# Reshaping a minibinder for a PRC-barrel domain protein

The target was a PRC-barrel domain containing protein from a Chloroflexota bacterium, possibly a single domain of it.

Target sequence: MDRAPPGAEAGKQEEARMTTTMPARDLDRLSRSGLTAADLDNLDDDLRGHTAYDRVGEEIGTVEDVLVDTLLLRAPFVVVSWGGLLGLGKQQRLIPMEAVDRVTPDGVYLNTDKEIVTNAPPYQESLSGAEAELHYREVYNAFGVTPPAPVNQPTV

Its site consisted largely of loops, with contributions from strands and helices. It offered hydrophobic side chains, including L35, V66, V68, L71, L73, M97 and V103, among charged ones such as D39, R74 and E98. The binder was an 88-residue minibinder with three helices.

Starting sequence: SEEEEEEEERRKRDRRLRIEYKIMIRVLRKQKFDEKSEERIRMMRIKLRELERELRLTRDDKLAKLIREWMEIIREILEIQEEIRRRQ

Folding the sequences together gives this model.
Amino acid sequence: MDRAPPGAEAGKQEEARMTTTMPARDLDRLSRSGLTAADLDNLDDDLRGHTAYDRVGEEIGTVEDVLVDTLLLRAPFVVVSWGGLLGLGKQQRLIPMEAVDRVTPDGVYLNTDKEIVTNAPPYQESLSGAEAELHYREVYNAFGVTPPAPVNQPTV
Amino acid sequence: SEEEEEEEERRKRDRRLRIEYKIMIRVLRKQKFDEKSEERIRMMRIKLRELERELRLTRDDKLAKLIREWMEIIREILEIQEEIRRRQ
């Protein structure tokens, strides 16, 4: 007895639960990945490069972390940083995964200009709840990205 | 052509989702088993059954190959979750 025929019954149940209990992405559940710098070095081919580049190959900074939702199995933001000395004065930005064009062994390439990233809201890691959700929405707006629906399924 | 553009956009979306799942595999290997893990296992088993159904219905060999690759990823995540459960 298979209770989850594709695209109909299971999808409706999943969407109904998410729509009732969460905003479009439930962004207040996001947390740091828990991966260390060494773990990021050892990610497979998809994130081995630590340098982030803009769409014309201009260097932006270093991929520091990824924010994740382990319930929905999503990684909606990449954390990129630059500047500072021993972490003092460091700049951090959230980059929507939708702005990632490709990952290669030498780095992560975005589909946007460096200026969009540097002018985006600085990452405010201390926020929680509704304030964090607003912050994440401001990031999406800065990149011109419509957040995907809260359904965590590949579409074909 | 329009067909080529639609196919390219689908490939881009697929690549991004694959990046997300590969990140998740690494994250889950480092996390302890908790109450979210049971819900995650349930959701992943539902998704696997959906993909199995789609695989039986599709006649497009390229799509079938993509579905099989996604099923392998989902099975790997489930195996990680079961392994962590056994250690607890």
């Amino acid at each position: 007895m298979d209770r989850a025929p594709p695209g109909a019954e299971a999808g409706k149940q999943e969407e109904a639960r998410m729509t009732t209990t969460m905003p479009a992405r439930d962004l207040d559940r996001l947390s740091r990945s828990g991966l260390t710098a060494a773990d990021l070095d050892n990610l497979d081919d998809d994130l081995r490069g630590h340098t982030a580049y803009d769409r014309v190959g201009e260097e932006i900074g270093t991929v520091e972390d990824v924010l994740v939702d382990t319930l929905l199995l999503r990684a909606p933001f990449v954390v990129v940083s630059w500047g500072g000395l021993l972490g003092l004065g460091k700049q951090q930005r959230l980059i929507p995964m939708e702005a990632v064009d490709r990952v290669t062994p030498d780095g992560v390439y975005l589909n946007t200009d460096k200026e969009i990233v540097t002018n985006a809201p600085p990452y405010q890691e201390s926020l929680s709840g509704a304030e964090a959700e607003l912050h994440y929405r401001e990031v999406y707006n800065a990149f011109g990205v419509t957040p995907p629906a809260p359904v965590n399924q590949p579409t074909v | 052509s329009e067909e080529e553009e639609e196919e390219e956009e689908r490939r881009k979306r697929d690549r991004r989702l694959r990046i997300e799942y590969k990140i998740m595999i690494r994250v889950l290997r480092k996390q302890k088993f908790d109450e979210k893990s049971e819900e995650r296992i349930r959701m992943m088993r539902i998704k696997l059954r959906e993909l199995e159904r789609e695989l039986r219905l599709t006649r497009d060999d390229k799509l079938a190959k993509l579905i099989r690759e996604w099923m392998e990823i989902i099975r790997e995540i489930l195996e990680i979750q079961e392994e962590i459960r056994r250690r607890q």

All structures and outcomes here were computed, so each verdict reflects a predicted interface and no measured affinity. Each mutant carried several swaps and was compared with the reference, the best design up to that point. Residues belong to the binder unless marked as the target's.

## 1. R10A, E20R, E39L

On helix 1, R10 had no lasting target contact, while E20 formed a salt bridge with target R74, hydrogen-bonded to the backbone of target A75 and lay against target M97. E39, on helix 2, touched target L71.

The calculation strongly disfavored this mutant, and the starting design remained the reference. No reliable pose emerged. Arginine at position 20 would plausibly repel target R74, although the other swaps may have contributed.

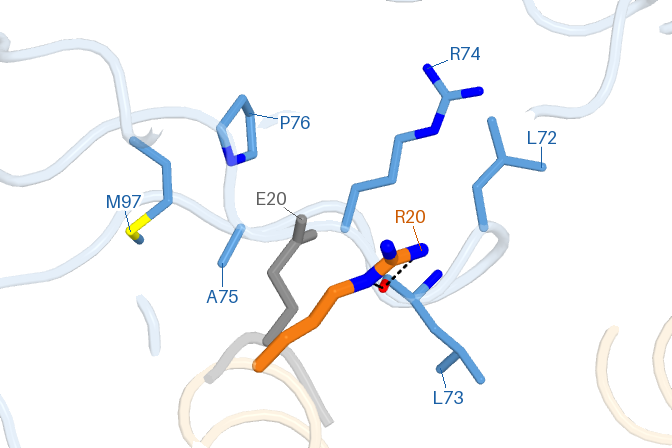
E20R is shown with target L72, L73, R74, A75, P76 and M97, with the old side chain gray, the new one orange and target residues blue. Throughout, dashed lines are the polar contacts of just the one model drawn; the text counts only contacts that most of the models share.

## 2. Y21H, I46W, R49N

Y21 on helix 1 and I46 and R49 on helix 2 all lacked steady contact with the target.

The modelled interface was rated about the same, so the reference stood. In a shifted pose, W46 reached target T155 and K47 stopped packing against target Q153, while H21 and N49 found no partner. The new contact may simply have offset the lost one.

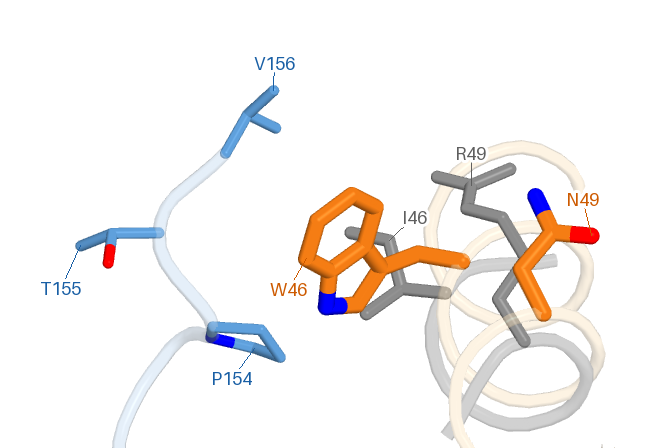
I46W and R49N are shown with target P154, T155 and V156, with the old binder laid onto the new pose.

## 3. R49N, E50S, W70F

R49 and E50, on helix 2, had no regular target partners. W70, on helix 3, rested against target P154.

The calculation found little difference, and the swaps were not kept. The pose moved, and none of the new side chains engaged the target, suggesting that the tryptophan's contact was dispensable.

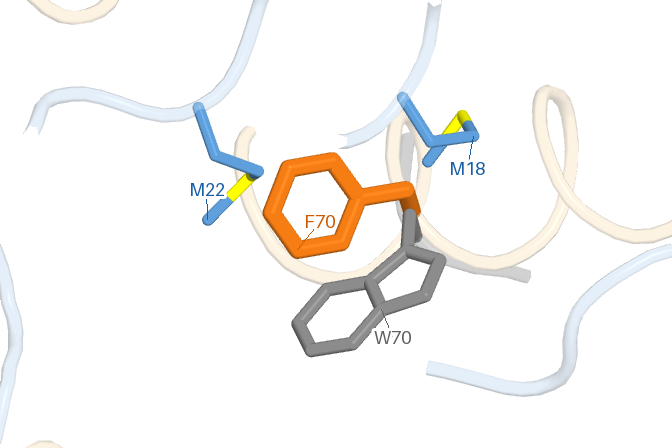
W70F is shown with target M18 and M22, with the old binder laid onto the new pose.

## 4. K30P, I46H, L66M

K30, on helix 1, touched target L35 and formed a salt bridge with target D39. Neither I46 nor L66, on helix 3, made steady contact.

The predicted result was essentially neutral, leaving the reference in place. P30 lost the lysine's contacts, and some other helix 1 packing disappeared as the binder shifted. However, H46 and M43 met target V151, and L28 and K47 engaged target L73, which may have compensated.

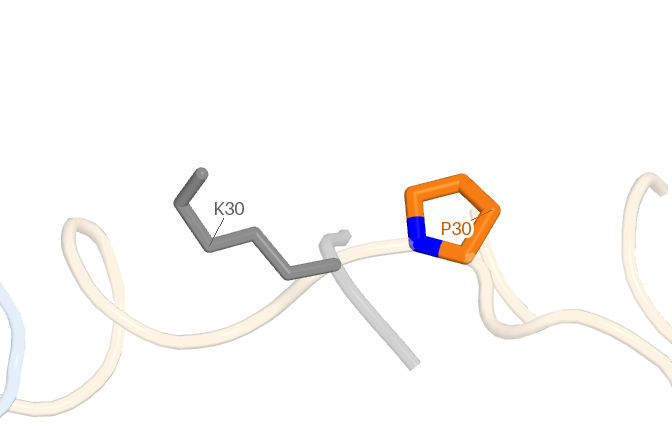
K30P is shown with no target residue close enough to be drawn.

## 5. R10T, R40H, E50Q

R40, on helix 2, hydrogen-bonded to both the backbone and side chain of target T70 and leaned on target L73. R10 and E50 had no steady partners.

The modelled interface deteriorated, and the mutant was dropped. H40 kept the packing and backbone bond but lost the side-chain bond. With the pose altered, Q50 grazed target E15 and W70 left target P154. Histidine's shorter reach may have mattered, but this mutant did not isolate it.

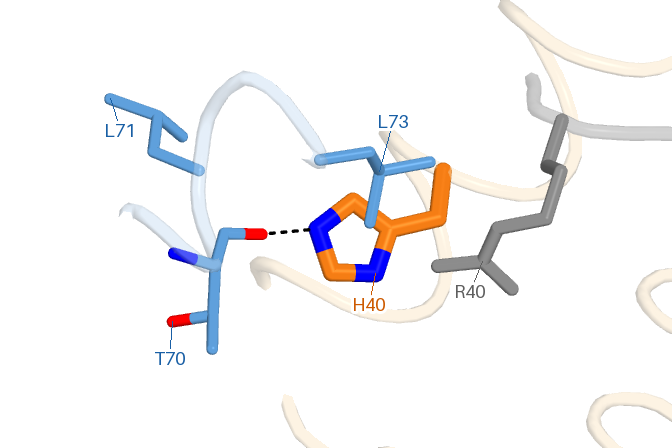
R40H is shown with target T70, L71 and L73.

## 6. E20W, E54W, L63V

E20 held target R74, A75 and M97. E54 on helix 2 brushed target V156, and L63 on helix 3 packed against that same residue.

The predicted loss was large, and the reference was unchanged. The binder could not be placed with confidence. A likely contributor was W20, whose bulky, neutral ring could not reproduce glutamate's salt bridge.

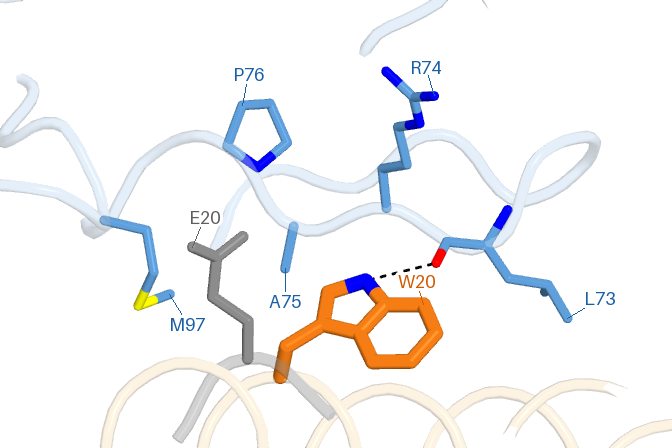
E20W is shown with target L73, R74, A75, P76 and M97.

## 7. E6T, I19L, M24L

E6 sat in a loop without steady target contact. On helix 1, I19 touched target M97 and V103, and M24 lay against target V68, T70, L73 and R74.

The calculation favored this mutant, which became the reference. In the shifted pose, L24 kept methionine's partners, L19 lay against target D45, M43 gained target L72 and T6 stayed uninvolved. Leucine is less flexible than methionine and may have filled the same space at a lower entropic cost, but no swap could be credited alone.

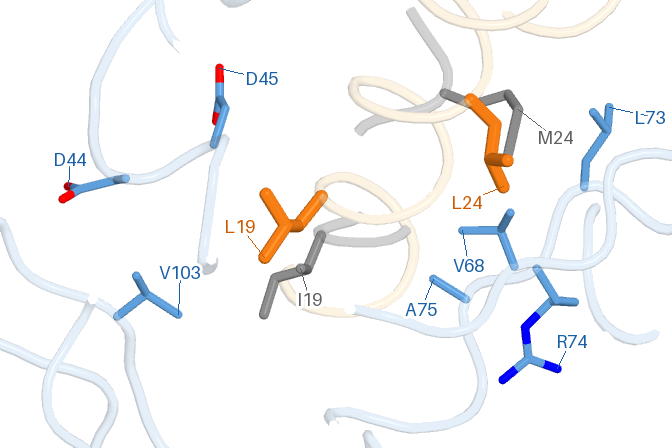
M24L and I19L are shown with target D44, D45, V68, L73, R74, A75 and V103.

## 8. E20R, E39K, E54Q

In the new reference, E20 still paired with target R74 and bonded to the backbone of target A75. E39 touched target L71, and E54 had no steady contact.

The modelled interface deteriorated sharply, so these swaps were discarded. In a shifted pose, R20 touched target A75 but lacked the backbone bond and brought its positive charge close to target R74. K39 retained target L71, and Q54 skimmed target P154 and V156. Turning an attraction into a repulsion was the likeliest cause.

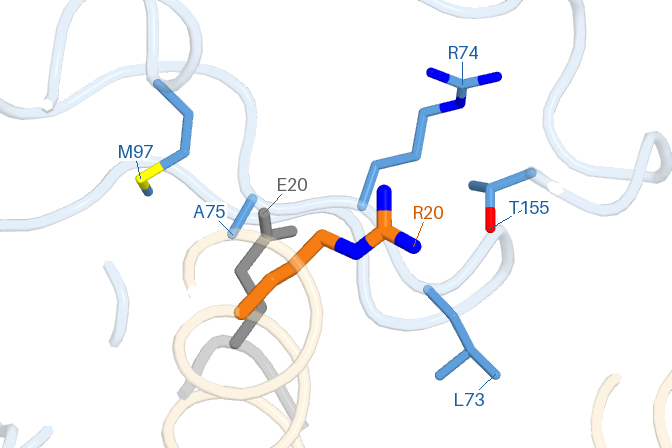
E20R is shown with target L73, R74, A75, M97 and T155.

## 9. E20Y, L51R, R53E

E20 made its polar links to target R74 and A75, whereas L51 and R53 on helix 2 had no lasting contacts.

This mutant was heavily disfavored by the calculation and was set aside. There was no dependable pose to inspect. Tyrosine can hydrogen-bond but offers no negative charge, which probably made it a poor partner for target R74.

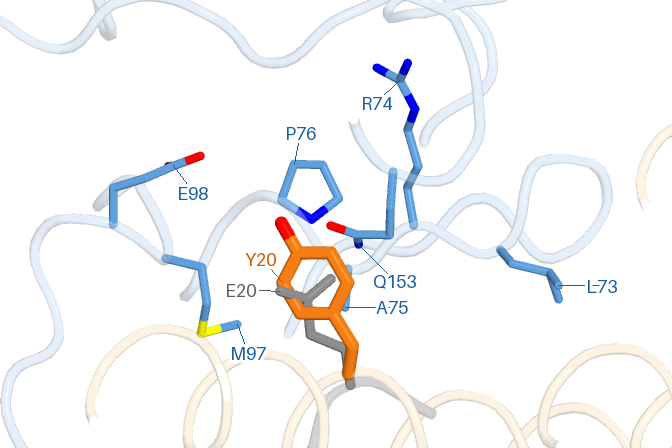
E20Y is shown with target L73, R74, A75, P76, M97, E98 and Q153.

## 10. E20F, L63I, L66F

Of these positions, only E20 steadily engaged the target, at R74, A75 and M97. L63 and L66 lay on helix 3.

A large predicted loss followed, again without a trustworthy pose, and the reference stayed. Phenylalanine could supply neither the salt bridge nor the hydrogen bond. Since the accompanying swaps varied among the position 20 mutants, losing glutamate was the simplest shared explanation.

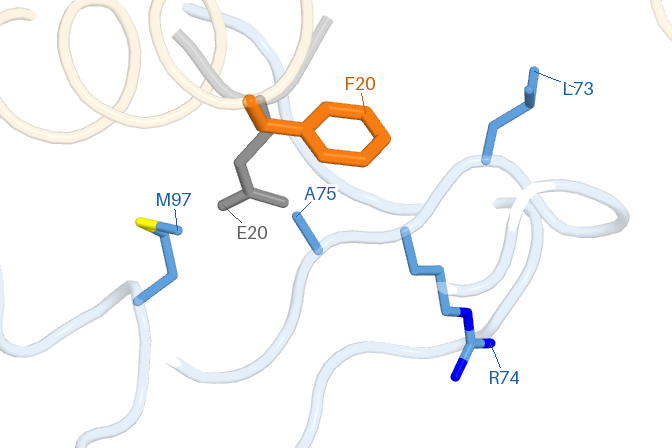
E20F is shown with target L73, R74, A75 and M97.

## 11. L17F, I23M, R26F

These swaps all fell on helix 1. L17 had no steady partner, I23 touched target L30, and R26 lay against target L35 and L40 while forming a salt bridge with target D41.

The calculation strongly disfavored the combination, and it was not carried forward. The binder shifted, with M23 on target V66, F26 on target L35 and L43, and F17 uninvolved. Removing a positive charge beside an acidic stretch of the target may have hurt, as may the longer side chain at position 23.

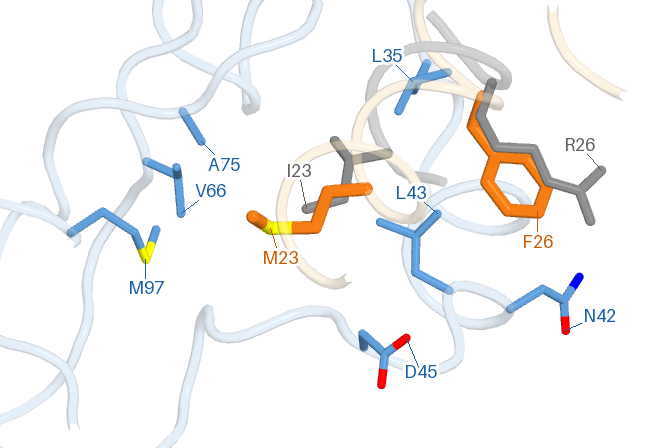
I23M and R26F are shown with target L35, N42, L43, D45, V66, A75 and M97.

## 12. R40E, I46R, W70L

R40 bonded to the backbone of target T70 and touched target L73. I46 and W70 had no steady contacts in this reference.

The modelled interface improved, making this mutant the reference. E40 lay against target L71, while R46 and L70 had no regular partners. In the shifted pose, R15 on helix 1 gained a salt bridge and a backbone hydrogen bond with target D101, and K47 met target L73, although E20, Y21 and L24 lost some packing. The benefit may therefore have been indirect, arising from how the whole binder settled.

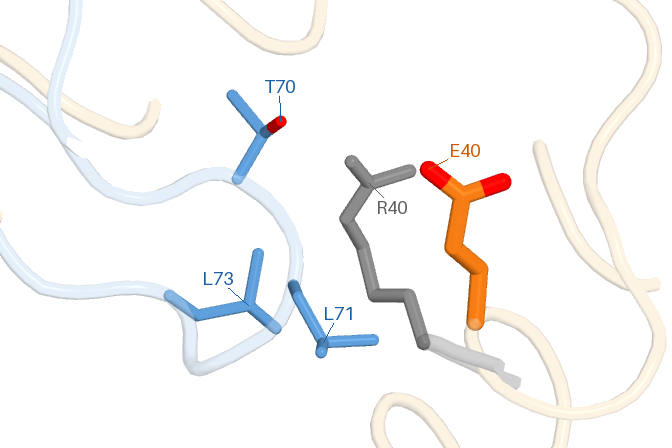
R40E is shown with target T70, L71 and L73.

## 13. L19R, E40I, M43L

L19 now sat against target L47, M97 and V103. On helix 2, E40 and M43 both touched target L71.

The result was a predicted loss, and the reference held. R19 kept only target V103, I40 and L43 moved to target L73, and the shifted binder lost the links from R15 to target D101. A charged side chain probably suited the hydrophobic patch at position 19 poorly, though the helix 2 swaps could share responsibility.

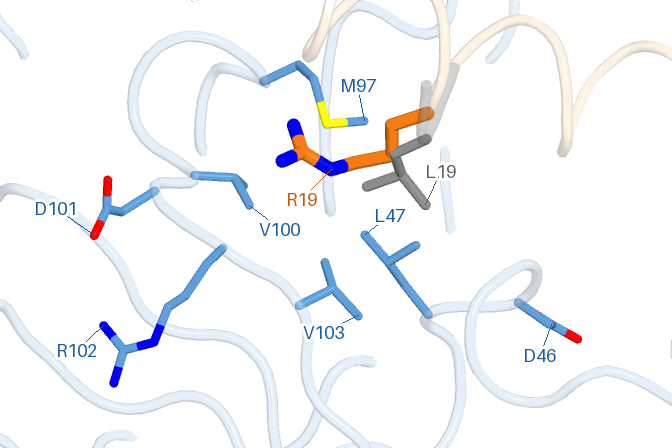
L19R is shown with target D46, L47, M97, V100, D101, R102 and V103.

## 14. R26K, M44Y, L70F

R26 touched target L35 and bonded to the backbone of target N42. M44, on helix 2, only grazed target L73, and L70 had no steady contact.

This mutant brought a predicted gain and became the reference. K26 kept the positive charge and the contact with target L35, but lost the hydrogen bond. Y44 bonded to the backbone of target T70, and Y44, F70 and the unchanged I74 all packed against target L73. Fuller burial of that leucine was a plausible reason, although the swaps were not separated.

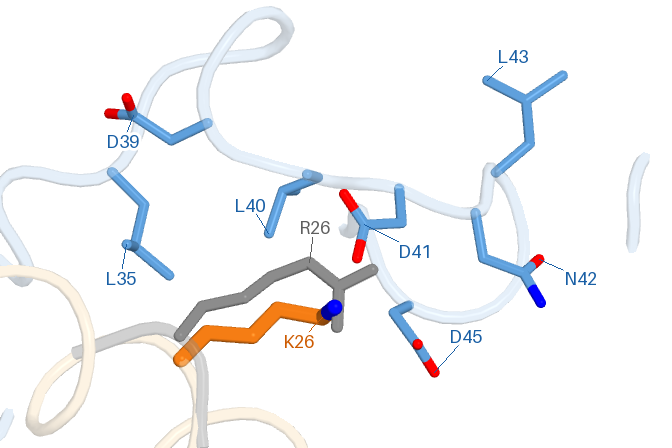
R26K is shown with target L35, D39, L40, D41, N42, L43 and D45.

## 15. V27H, E39T, E40L

V27, on helix 1, rested against target S33 and L35. E39 and E40 both touched target L71.

The modelled interface deteriorated greatly, and the reference was retained. In a shifted pose, H27 met target A38 and V68, T39 lost contact and L40 moved to target T70. R15 also let go of target D101, and L19 left target M97. The larger, more polar histidine may have displaced helix 1, or losing the glutamates may have unsettled helix 2.

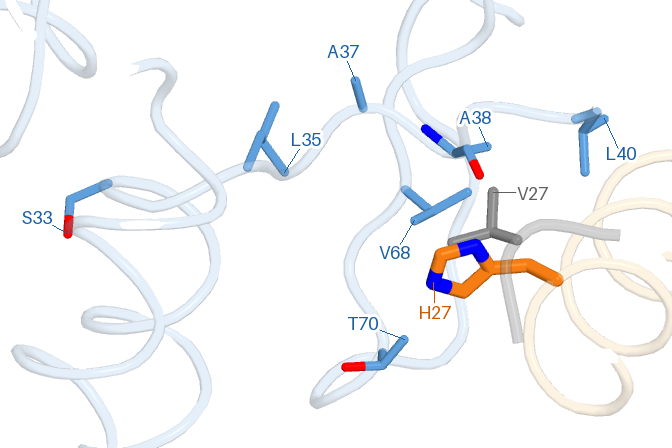
V27H is shown with target S33, L35, A37, A38, L40, V68 and T70.

## The resulting design

Mutant 14 was the best overall, strongly favored by the calculation over the start and with a confidently predicted interface. It carried E6T, I19L, M24L, R26K, R40E, M44Y, I46R and W70F.

Final sequence: SEEEETEEERRKRDRRLRLEYKILIKVLRKQKFDEKSEEEIRMYRRKLRELERELRLTRDDKLAKLIREFMEIIREILEIQEEIRRRQ

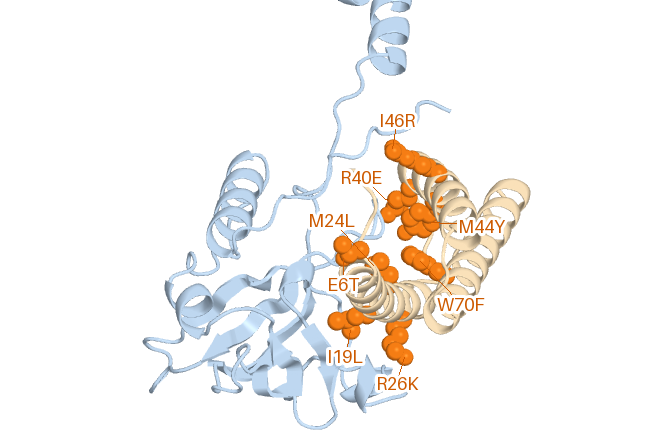
The whole final complex is shown with the target pale blue, the binder pale orange and side chains that differ from the start as orange spheres.

## What this target wants from a binder

Above all, the predictions favored glutamate at position 20, paired with target R74 and bonded to the backbone of target A75. Around it, helix 1 presented aliphatic side chains: L19 to target M97 and V103, I23 to target V66, L24 to target V68 and L73, and V27 to target L35. Positive charges complemented the site's acidic edges, with R15, K22 and K30 pairing with target D101, D45 and D39, although the K30 pairing appeared dispensable in one mutant.

On helices 2 and 3, the favored design surrounded target L73 with aromatic Y44 and F70, alongside K47 and I74, and met target L71 with E39, E40 and M43.

The predictions argued most consistently against arginine or aromatic residues at position 20. More tentatively, because swaps came in groups, they discouraged arginine at 19, phenylalanine at 26, histidine at 27 and aliphatic replacements for E40.